Interviewer: The target is an anti-sigma factor antagonist from Eubacteriales, possibly just one domain of it, and the binder is a nanobody.

Target sequence: MENNTTISIAKDFTVDEVAVFRLEINKLIEKGQRNFTFDFSKCDFIDSTGLGALVAIYKKCVEKSGTIKLKALKPEVEKLFKLTRLDKVFEINP

Starting nanobody: EVQLVESGGGLVQPGGSLRLSCAASGFTSSSDYDGWFRQAPGQEREFVAAIDYGADYADYSDSAEGRFTISRDNAKNTVYLQMNSLKPEDTGVYFCARLQPRGDRSYEAVWGQGTQVTVSS

Computed backbone of the complex, before any changes:
């Protein structure tokens, strides 16, 4: 069974959303999910807290031989990934 | 009136322990999630720990894992943070938050006033 869990990222992905997001993804990982796609089509803003959460979850997924893919980043968010060089860490798709 | 009140902060030596409490009042519905955050001077507020309403799952930042424990008592409408093996790097104002869903995975936090934790010899 090859499966990929797609999770939509909120309009603003900051400290309020991050705490819940981390907890929800960790629950899925504990239940055996290993491969995630995060859909940024609705996301207008992400700050350093949000980026840190993505990196932390990436580390956990890789430790369990899982994958994370990001898709549909809006231009302002994509600019932030480039400035932080996280576009070299994450697989980013349209 | 909706209110979160933190308590239990103070001055402690490295290696010491503190237990923070967050008492909630004035809420008419339960929250799905509660959390603890901290802020050092000149820095952004950073995630420490979160717990769901049922207390089935908790999550911790890398710096907190293994040393801090978040818990809740729904009968008292109170969330706790047990902090052990404290380090100077843990110094800051600790805030509790109740995270209420606003749809499409968006949340809005109700914040407490904060309680100071200082770890210094």
């Amino acid at each position: 069974m090859e499966n990929n869990t797609t999770i939509s990222i909120a309009k603003d992905f900051t400290v309020d959303e991050v705490a819940v997001f981390r907890l929800e993804i960790n629950k899925l990982i504990e239940k055996g999910q290993r491969n995630f796609t995060f859909d940024f089509s609705k996301c207008d803003f992400i700050d350093s807290t949000g980026l840190g959460a993505l990196v932390a979850i990436y580390k956990k997924c890789v430790e369990k031989s899982g994958t994370i893919k990001l898709k549909a980043l809006k231009p302002e968010v994509e600019k932030l990934f480039k400035l932080t060089r996280l576009d070299k860490v994450f697989e980013i798709n349209p | 009136e909706v209110q979160l009140v933190e308590s239990g902060g103070g001055l402690v030596q490295p290696g010491g322990s503190l237990r923070l409490s967050c008492a909630a009042s004035g809420f008419t519905s339960s929250s799905d999630y509660d959390g603890w955050f901290r802020q050092a001077p000149g820095q952004e507020r950073e995630f420490v720990a979160a717990i769901d309403y049922g207390a089935d799952y908790a999550d911790y930042s890398d710096s907190a894992e293994g040393r801090f424990t978040i818990s809740r008592d729904n009968a008292k409408n109170t969330v706790y943070l047990q902090m052990n093996s404290l380090k100077p790097e843990d110094t800051g104002v600790y805030f509790c938050a109740r995270l209420q869903p606003r749809g499409d995975r968006s949340y809005e936090a109700v914040w407490g006033q904060g309680t100071q934790v200082t770890v210094s010899s």

Where is the site?

Designer: Mostly on a helical surface running from the target's Val15 to Glu30, with neighbouring strand and loop residues. Every structure and binding change here is a computational prediction, not an observation. Numbering is sequential along each chain and follows no antibody scheme.

Interviewer: Does leucine in place of the binder's Asp59 give the target a stronger partner?

Designer: No, a weaker one is predicted. Asp59, in CDR2, forms a salt bridge with the target's Arg22 and a hydrogen bond to its Asn26. Leucine can make neither, which probably explains the loss, though this candidate has no reliable pose.

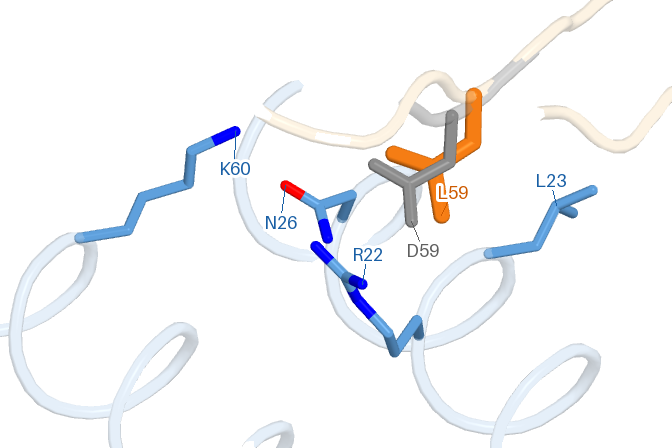
Leucine (orange) in place of Asp59 (gray), with the target's Arg22, Leu23 and Asn26 (blue). The close-ups each come from a single predicted structure, whose polar contacts are dashed; the text counts only contacts that most of the models share.

Interviewer: Do isoleucine in place of Asp52 and arginine in place of Tyr57, both in CDR2, push affinity up or down?

Designer: Far down, in the prediction. Asp52 pairs with the target's Lys27, and Tyr57 rests against that lysine. Removing a negative charge and adding a positive one there could cause repulsion, but the pose is uncertain and neither mutation can be blamed alone.

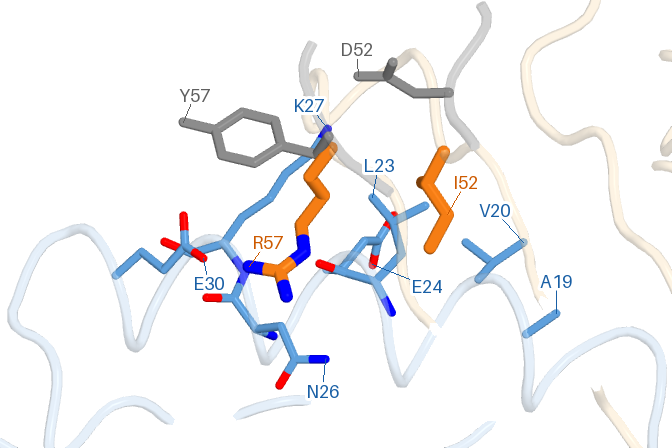
Isoleucine in place of Asp52 and arginine in place of Tyr57, laid onto the earlier pose near the target's Leu23 and Lys27.

Interviewer: Is a candidate with tryptophan in place of both Tyr57 and Asp59 a poorer binder?

Designer: Yes, it is predicted to be far poorer. No dependable pose emerges. The salt bridge to the target's Arg22 cannot survive, and two bulky rings may crowd the helix.

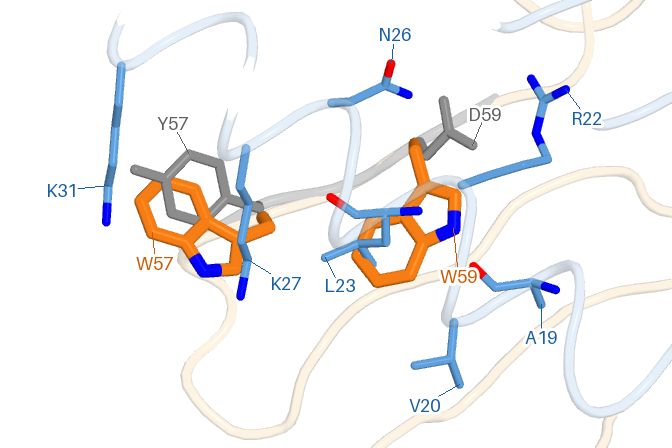
Tryptophan in place of Tyr57 and Asp59, laid onto the earlier pose near the target's Arg22, Leu23 and Lys27.

Interviewer: Does threonine in place of the binder's Asp52 make a stronger partner?

Designer: Yes, a stronger one is predicted, and it becomes the best design so far. The position trades its salt bridge with the target's Lys27 for packing against Leu23, a hydrophobic neighbour that plausibly prefers threonine's methyl group to a carboxylate. The binder's Tyr33 and Tyr57 also gain packing, while its Arg105 loses a salt bridge to the target's Glu24.

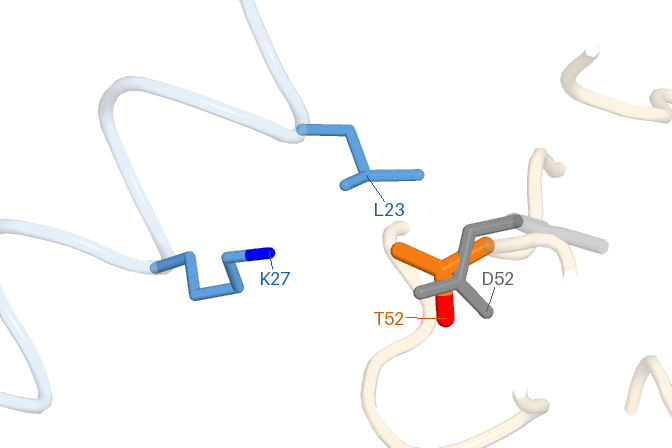
Threonine in place of Asp52, with the target's Leu23 and Lys27.

Interviewer: With Thr52 kept, which way does glutamine in place of Asp104, in CDR3, move affinity?

Designer: Neither way, the prediction suggests, so Asp104 stays. Its salt bridge to the target's Lys42 gives way to a glancing contact with Ala10, and a few contacts shift elsewhere. That bridge seems to be worth little.

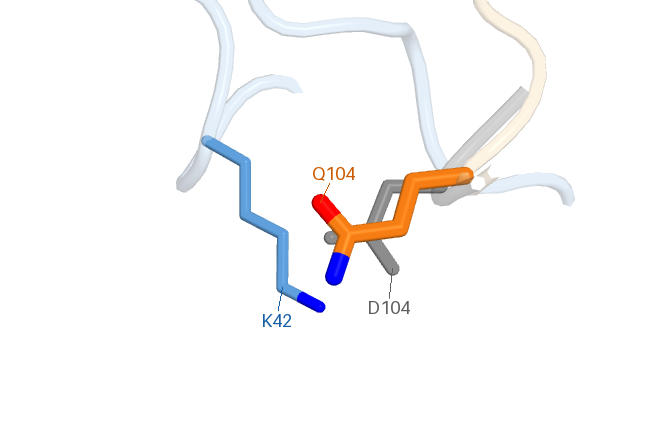
Glutamine in place of Asp104, with the target's Lys42.

Interviewer: Is the binder poorer with phenylalanine in place of Asp104 and arginine in place of Ala109?

Designer: Yes, far poorer as modelled. Ala109, in CDR3, makes a backbone hydrogen bond to the target's Asp16, and a long arginine may not fit so close. With two mutations and no trustworthy pose, that remains a guess.

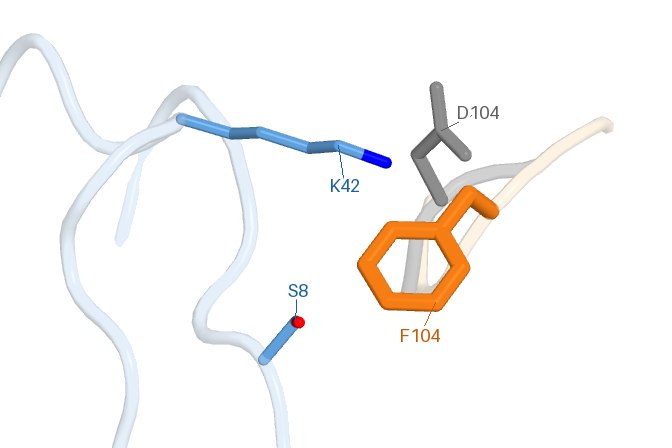
Phenylalanine in place of Asp104, with the target's Ser8 and Lys42.

Interviewer: Do phenylalanine in place of Tyr57 and asparagine in place of Arg105 make the nanobody a stronger partner?

Designer: Yes, a stronger one by prediction, and both carry forward. Phe57 keeps tyrosine's packing against the target's Leu23, Asn26, Lys27 and Glu30. Asn105, in CDR3, keeps the hydrogen bond to the target's Ser8 backbone but gives up packing on Ile7. The framework's Glu44 also gains a hydrogen bond to the target's Ser48. Which mutation helps is unresolved.

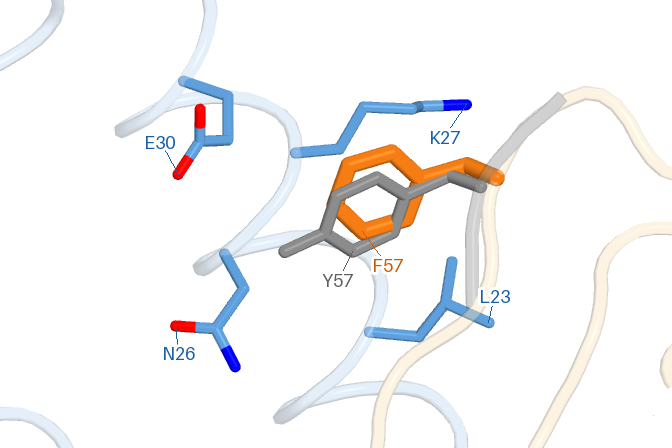
Phenylalanine in place of Tyr57, with the target's Leu23, Asn26, Lys27 and Glu30.

Interviewer: Does serine in place of Gly54, in CDR2, raise or lower affinity?

Designer: Predicted affinity hardly moves, so glycine stays. Neither residue touches the target steadily. Elsewhere, the binder's Asp56 gains a salt bridge to the target's Lys27, and the hydrogen bond to the target's Ser48 drops out.

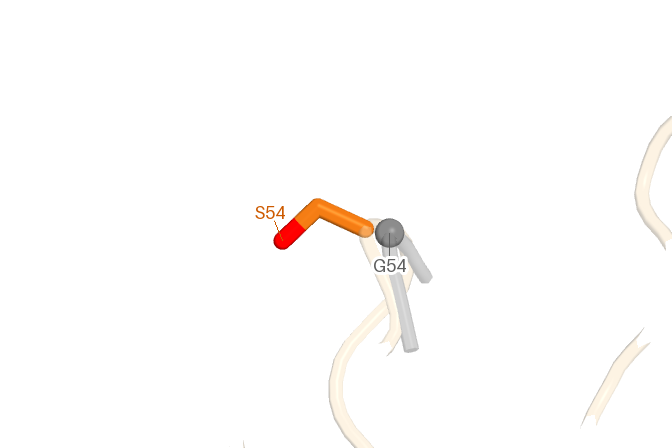
Serine in place of Gly54, with no target residue close enough to draw.

Interviewer: Is the binder poorer with aspartate back in place of Thr52?

Designer: Yes, it is predicted to be poorer. Aspartate restores the salt bridge with the target's Lys27 and still lies against Leu23. The cost of stripping water from a charge beside leucine may outweigh that extra interaction.

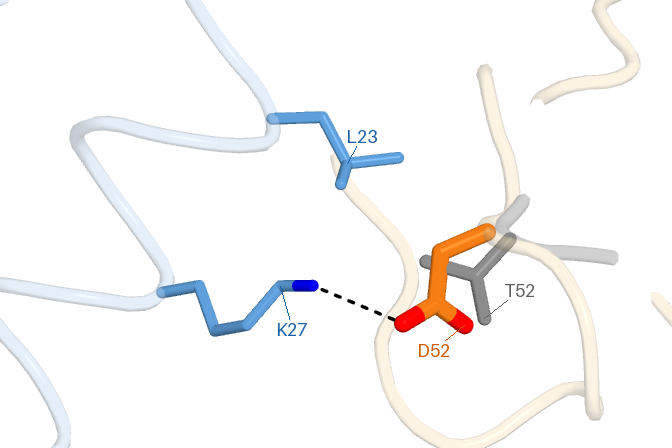
Aspartate in place of Thr52, with the target's Leu23 and Lys27.

Interviewer: Does arginine in place of Glu108, in CDR3, give the target a stronger partner?

Designer: Yes, the computed binding is stronger, making this the best design so far. Both side chains only graze the target's Asp16, so direct contact explains little. Reversing the charge near that acidic residue may improve the electrostatics. The binder's Asp62 also gains a salt bridge to the target's Lys59, while the binder's Leu99 stops packing against Asp16.

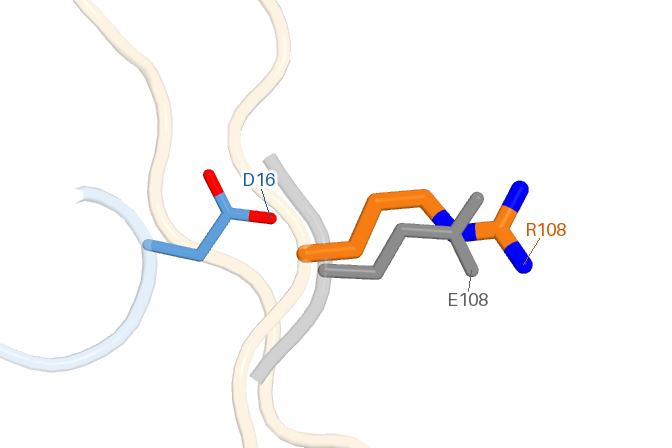
Arginine in place of Glu108, with the target's Asp16.

Interviewer: With Arg108 kept, does leucine in place of the binder's Asp104 push affinity up or down?

Designer: Neither, as modelled, and it is not adopted. By now Asp104 merely brushes the target's Ala10 and Lys42, and leucine brushes Ser8 and Ala10. There seems to be little for either to grip.

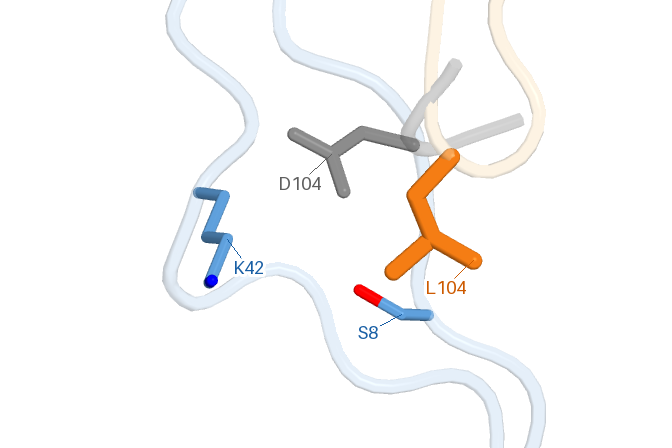
Leucine in place of Asp104, with the target's Ser8 and Lys42.

Interviewer: Is the candidate with methionine in place of Tyr33, in CDR1, a poorer binder?

Designer: Yes, a poorer one is expected. Tyrosine lies against the target's Val20, Leu23 and Glu24 and hydrogen-bonds to that glutamate. Methionine keeps the hydrophobic contacts but loses Glu24, suggesting that this spot rewards a ring with a polar tip.

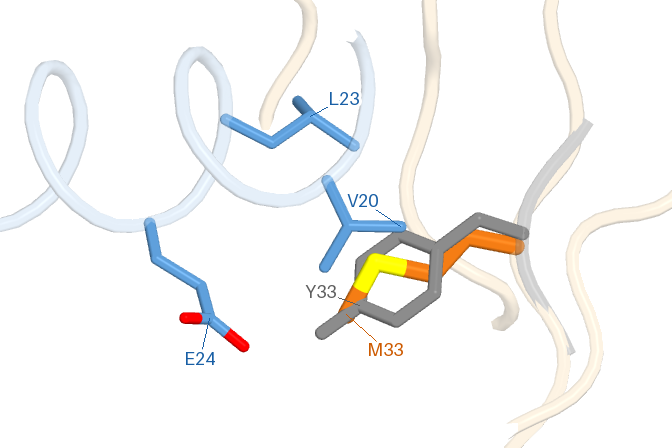
Methionine in place of Tyr33, with the target's Val20, Leu23 and Glu24.

Interviewer: Does phenylalanine in place of Tyr107, in CDR3, make a stronger partner?

Designer: No, an equivalent one is predicted, so tyrosine stays. Either ring covers the target's Val20, and the hydrogen bond to its Glu17 comes from the binder's backbone. The hydroxyl looks dispensable.

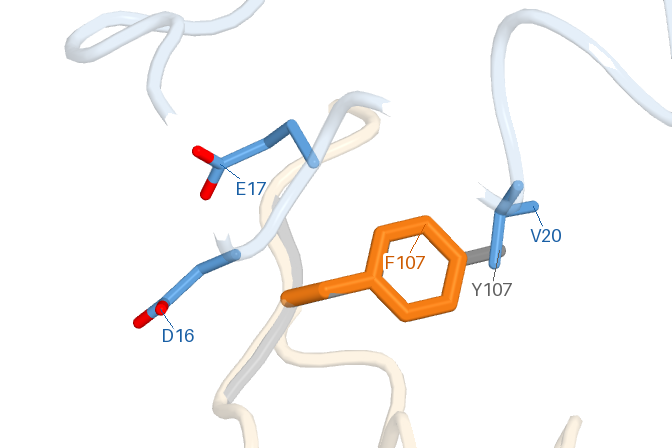
Phenylalanine in place of Tyr107, with the target's Asp16, Glu17 and Val20.

Interviewer: Which way does glutamate in place of the binder's Phe57 move affinity?

Designer: Sharply down, in the prediction. Glutamate still reaches the target's Leu23, Asn26 and Lys27, but loses Glu30 and forms no salt bridge with the lysine. It offers less nonpolar surface, and Glu30 may repel it. The binder's Tyr107 also loses its backbone bond to the target's Glu17.

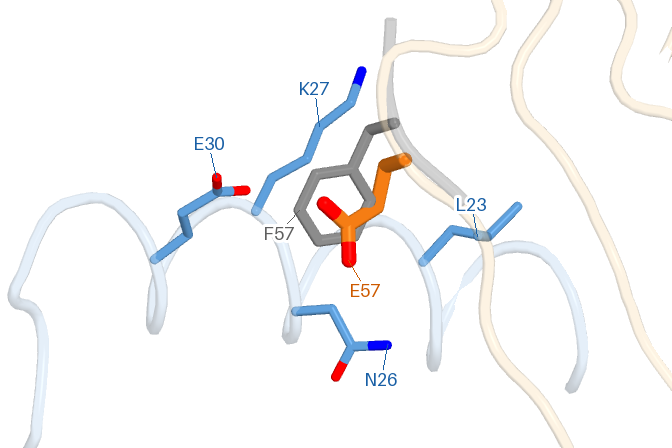
Glutamate in place of Phe57, with the target's Leu23, Asn26, Lys27 and Glu30.

Interviewer: Is the binder poorer with leucine in place of Phe57?

Designer: Yes, poorer as computed, though the drop is smaller than with glutamate. Leucine holds the target's Leu23 and Lys27 but loses Asn26 and Glu30. Being hydrophobic is apparently not enough without the breadth of a ring.

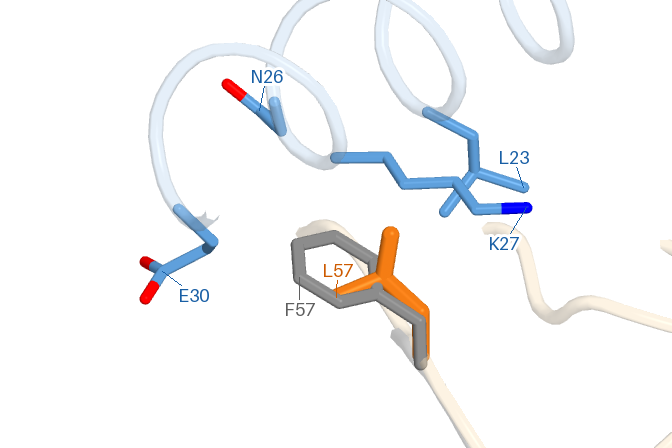
Leucine in place of Phe57, with the target's Leu23, Asn26, Lys27 and Glu30.

Interviewer: Do aspartate in place of Thr52 and tyrosine in place of Asn105 make the nanobody a stronger partner?

Designer: No, a weaker one is predicted. Aspartate swaps packing on the target's Leu23 for the bridge to Lys27, and tyrosine leans on the target's Ser8 without bonding to its backbone. Aspartate alone is already unfavorable, so tyrosine's share is unclear.

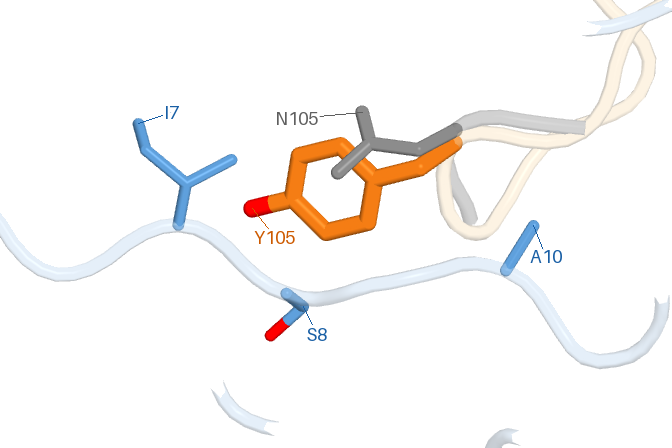
Tyrosine in place of Asn105, with the target's Ile7, Ser8 and Ala10.

Interviewer: Do glutamine in place of Phe57 and tyrosine in place of Asp104 push the binder's affinity up or down?

Designer: Far down, by prediction, with no reliable pose. I suspect the loss of the ring against the target's helix, since Asp104 is scarcely in contact and tolerates other single mutations, but this pair does not isolate it.

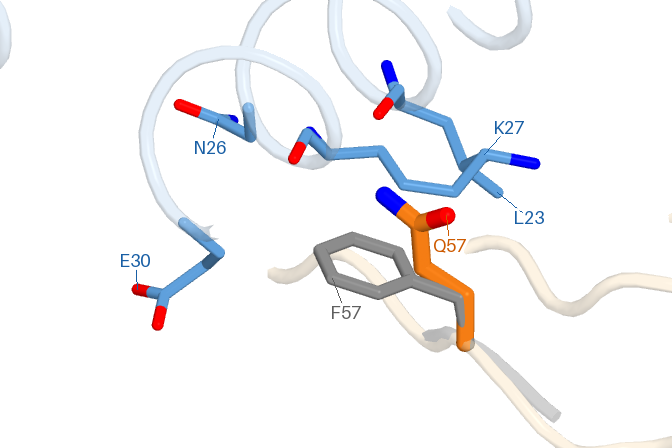
Glutamine in place of Phe57, laid onto the earlier pose near the target's Leu23, Asn26, Lys27 and Glu30.

Interviewer: Is the binder poorer with valine in place of Ile51 and phenylalanine in place of Tyr107?

Designer: No, it is modelled as equivalent, and neither mutation is kept. Position 51, in CDR2, only skims the target's Leu23 either way. Phe107 preserves the contacts with the target's Glu17 and Val20.

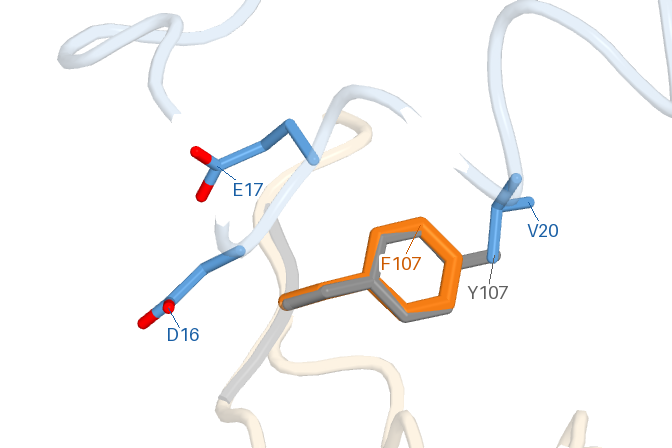
Phenylalanine in place of Tyr107, with the target's Asp16, Glu17 and Val20.

Interviewer: Which design comes out best overall?

Designer: The one carrying Thr52, Phe57, Asn105 and Arg108. It is predicted to bind far better than the start, with a confidently modelled interface.

Its sequence: EVQLVESGGGLVQPGGSLRLSCAASGFTSSSDYDGWFRQAPGQEREFVAAITYGADFADYSDSAEGRFTISRDNAKNTVYLQMNSLKPEDTGVYFCARLQPRGDNSYRAVWGQGTQVTVSS

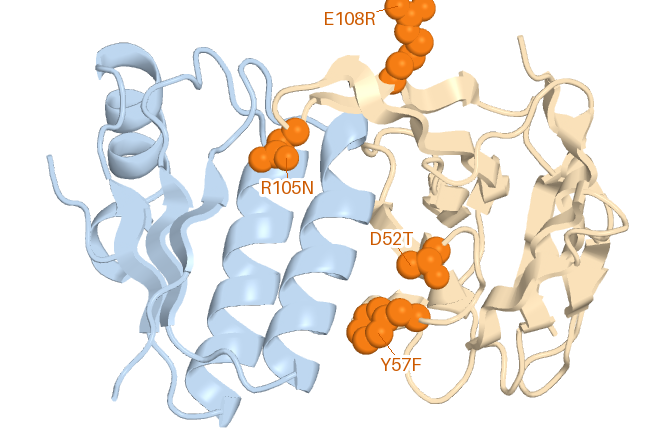
The final complex, with the target pale blue, the binder pale orange and side chains that differ from the start as orange spheres.

Interviewer: So what does this target want from a binder?

Designer: The predictions favor covering the target's Val20 and Leu23 with uncharged side chains while satisfying the polar residues around them. On the binder, that means tyrosine at 33, threonine at 52, an aromatic ring at 57, and aspartate at 59 to meet the target's Arg22 and Asn26. In CDR3 they favor arginine over glutamate at 108, accept tyrosine or phenylalanine at 107, and accommodate asparagine at 105. The framework's Phe37, Phe47 and Trp111 cover the target's Val15, Ala19 and Arg22, though no candidate tests them.

Binder positions 51, 54 and 104 offer no predicted gain with the residues tried. The predictions argue against methionine at 33, leucine at 59, and any loss of the ring at 57, especially for an acid. They also disfavor aspartate at 52, even though it makes a salt bridge.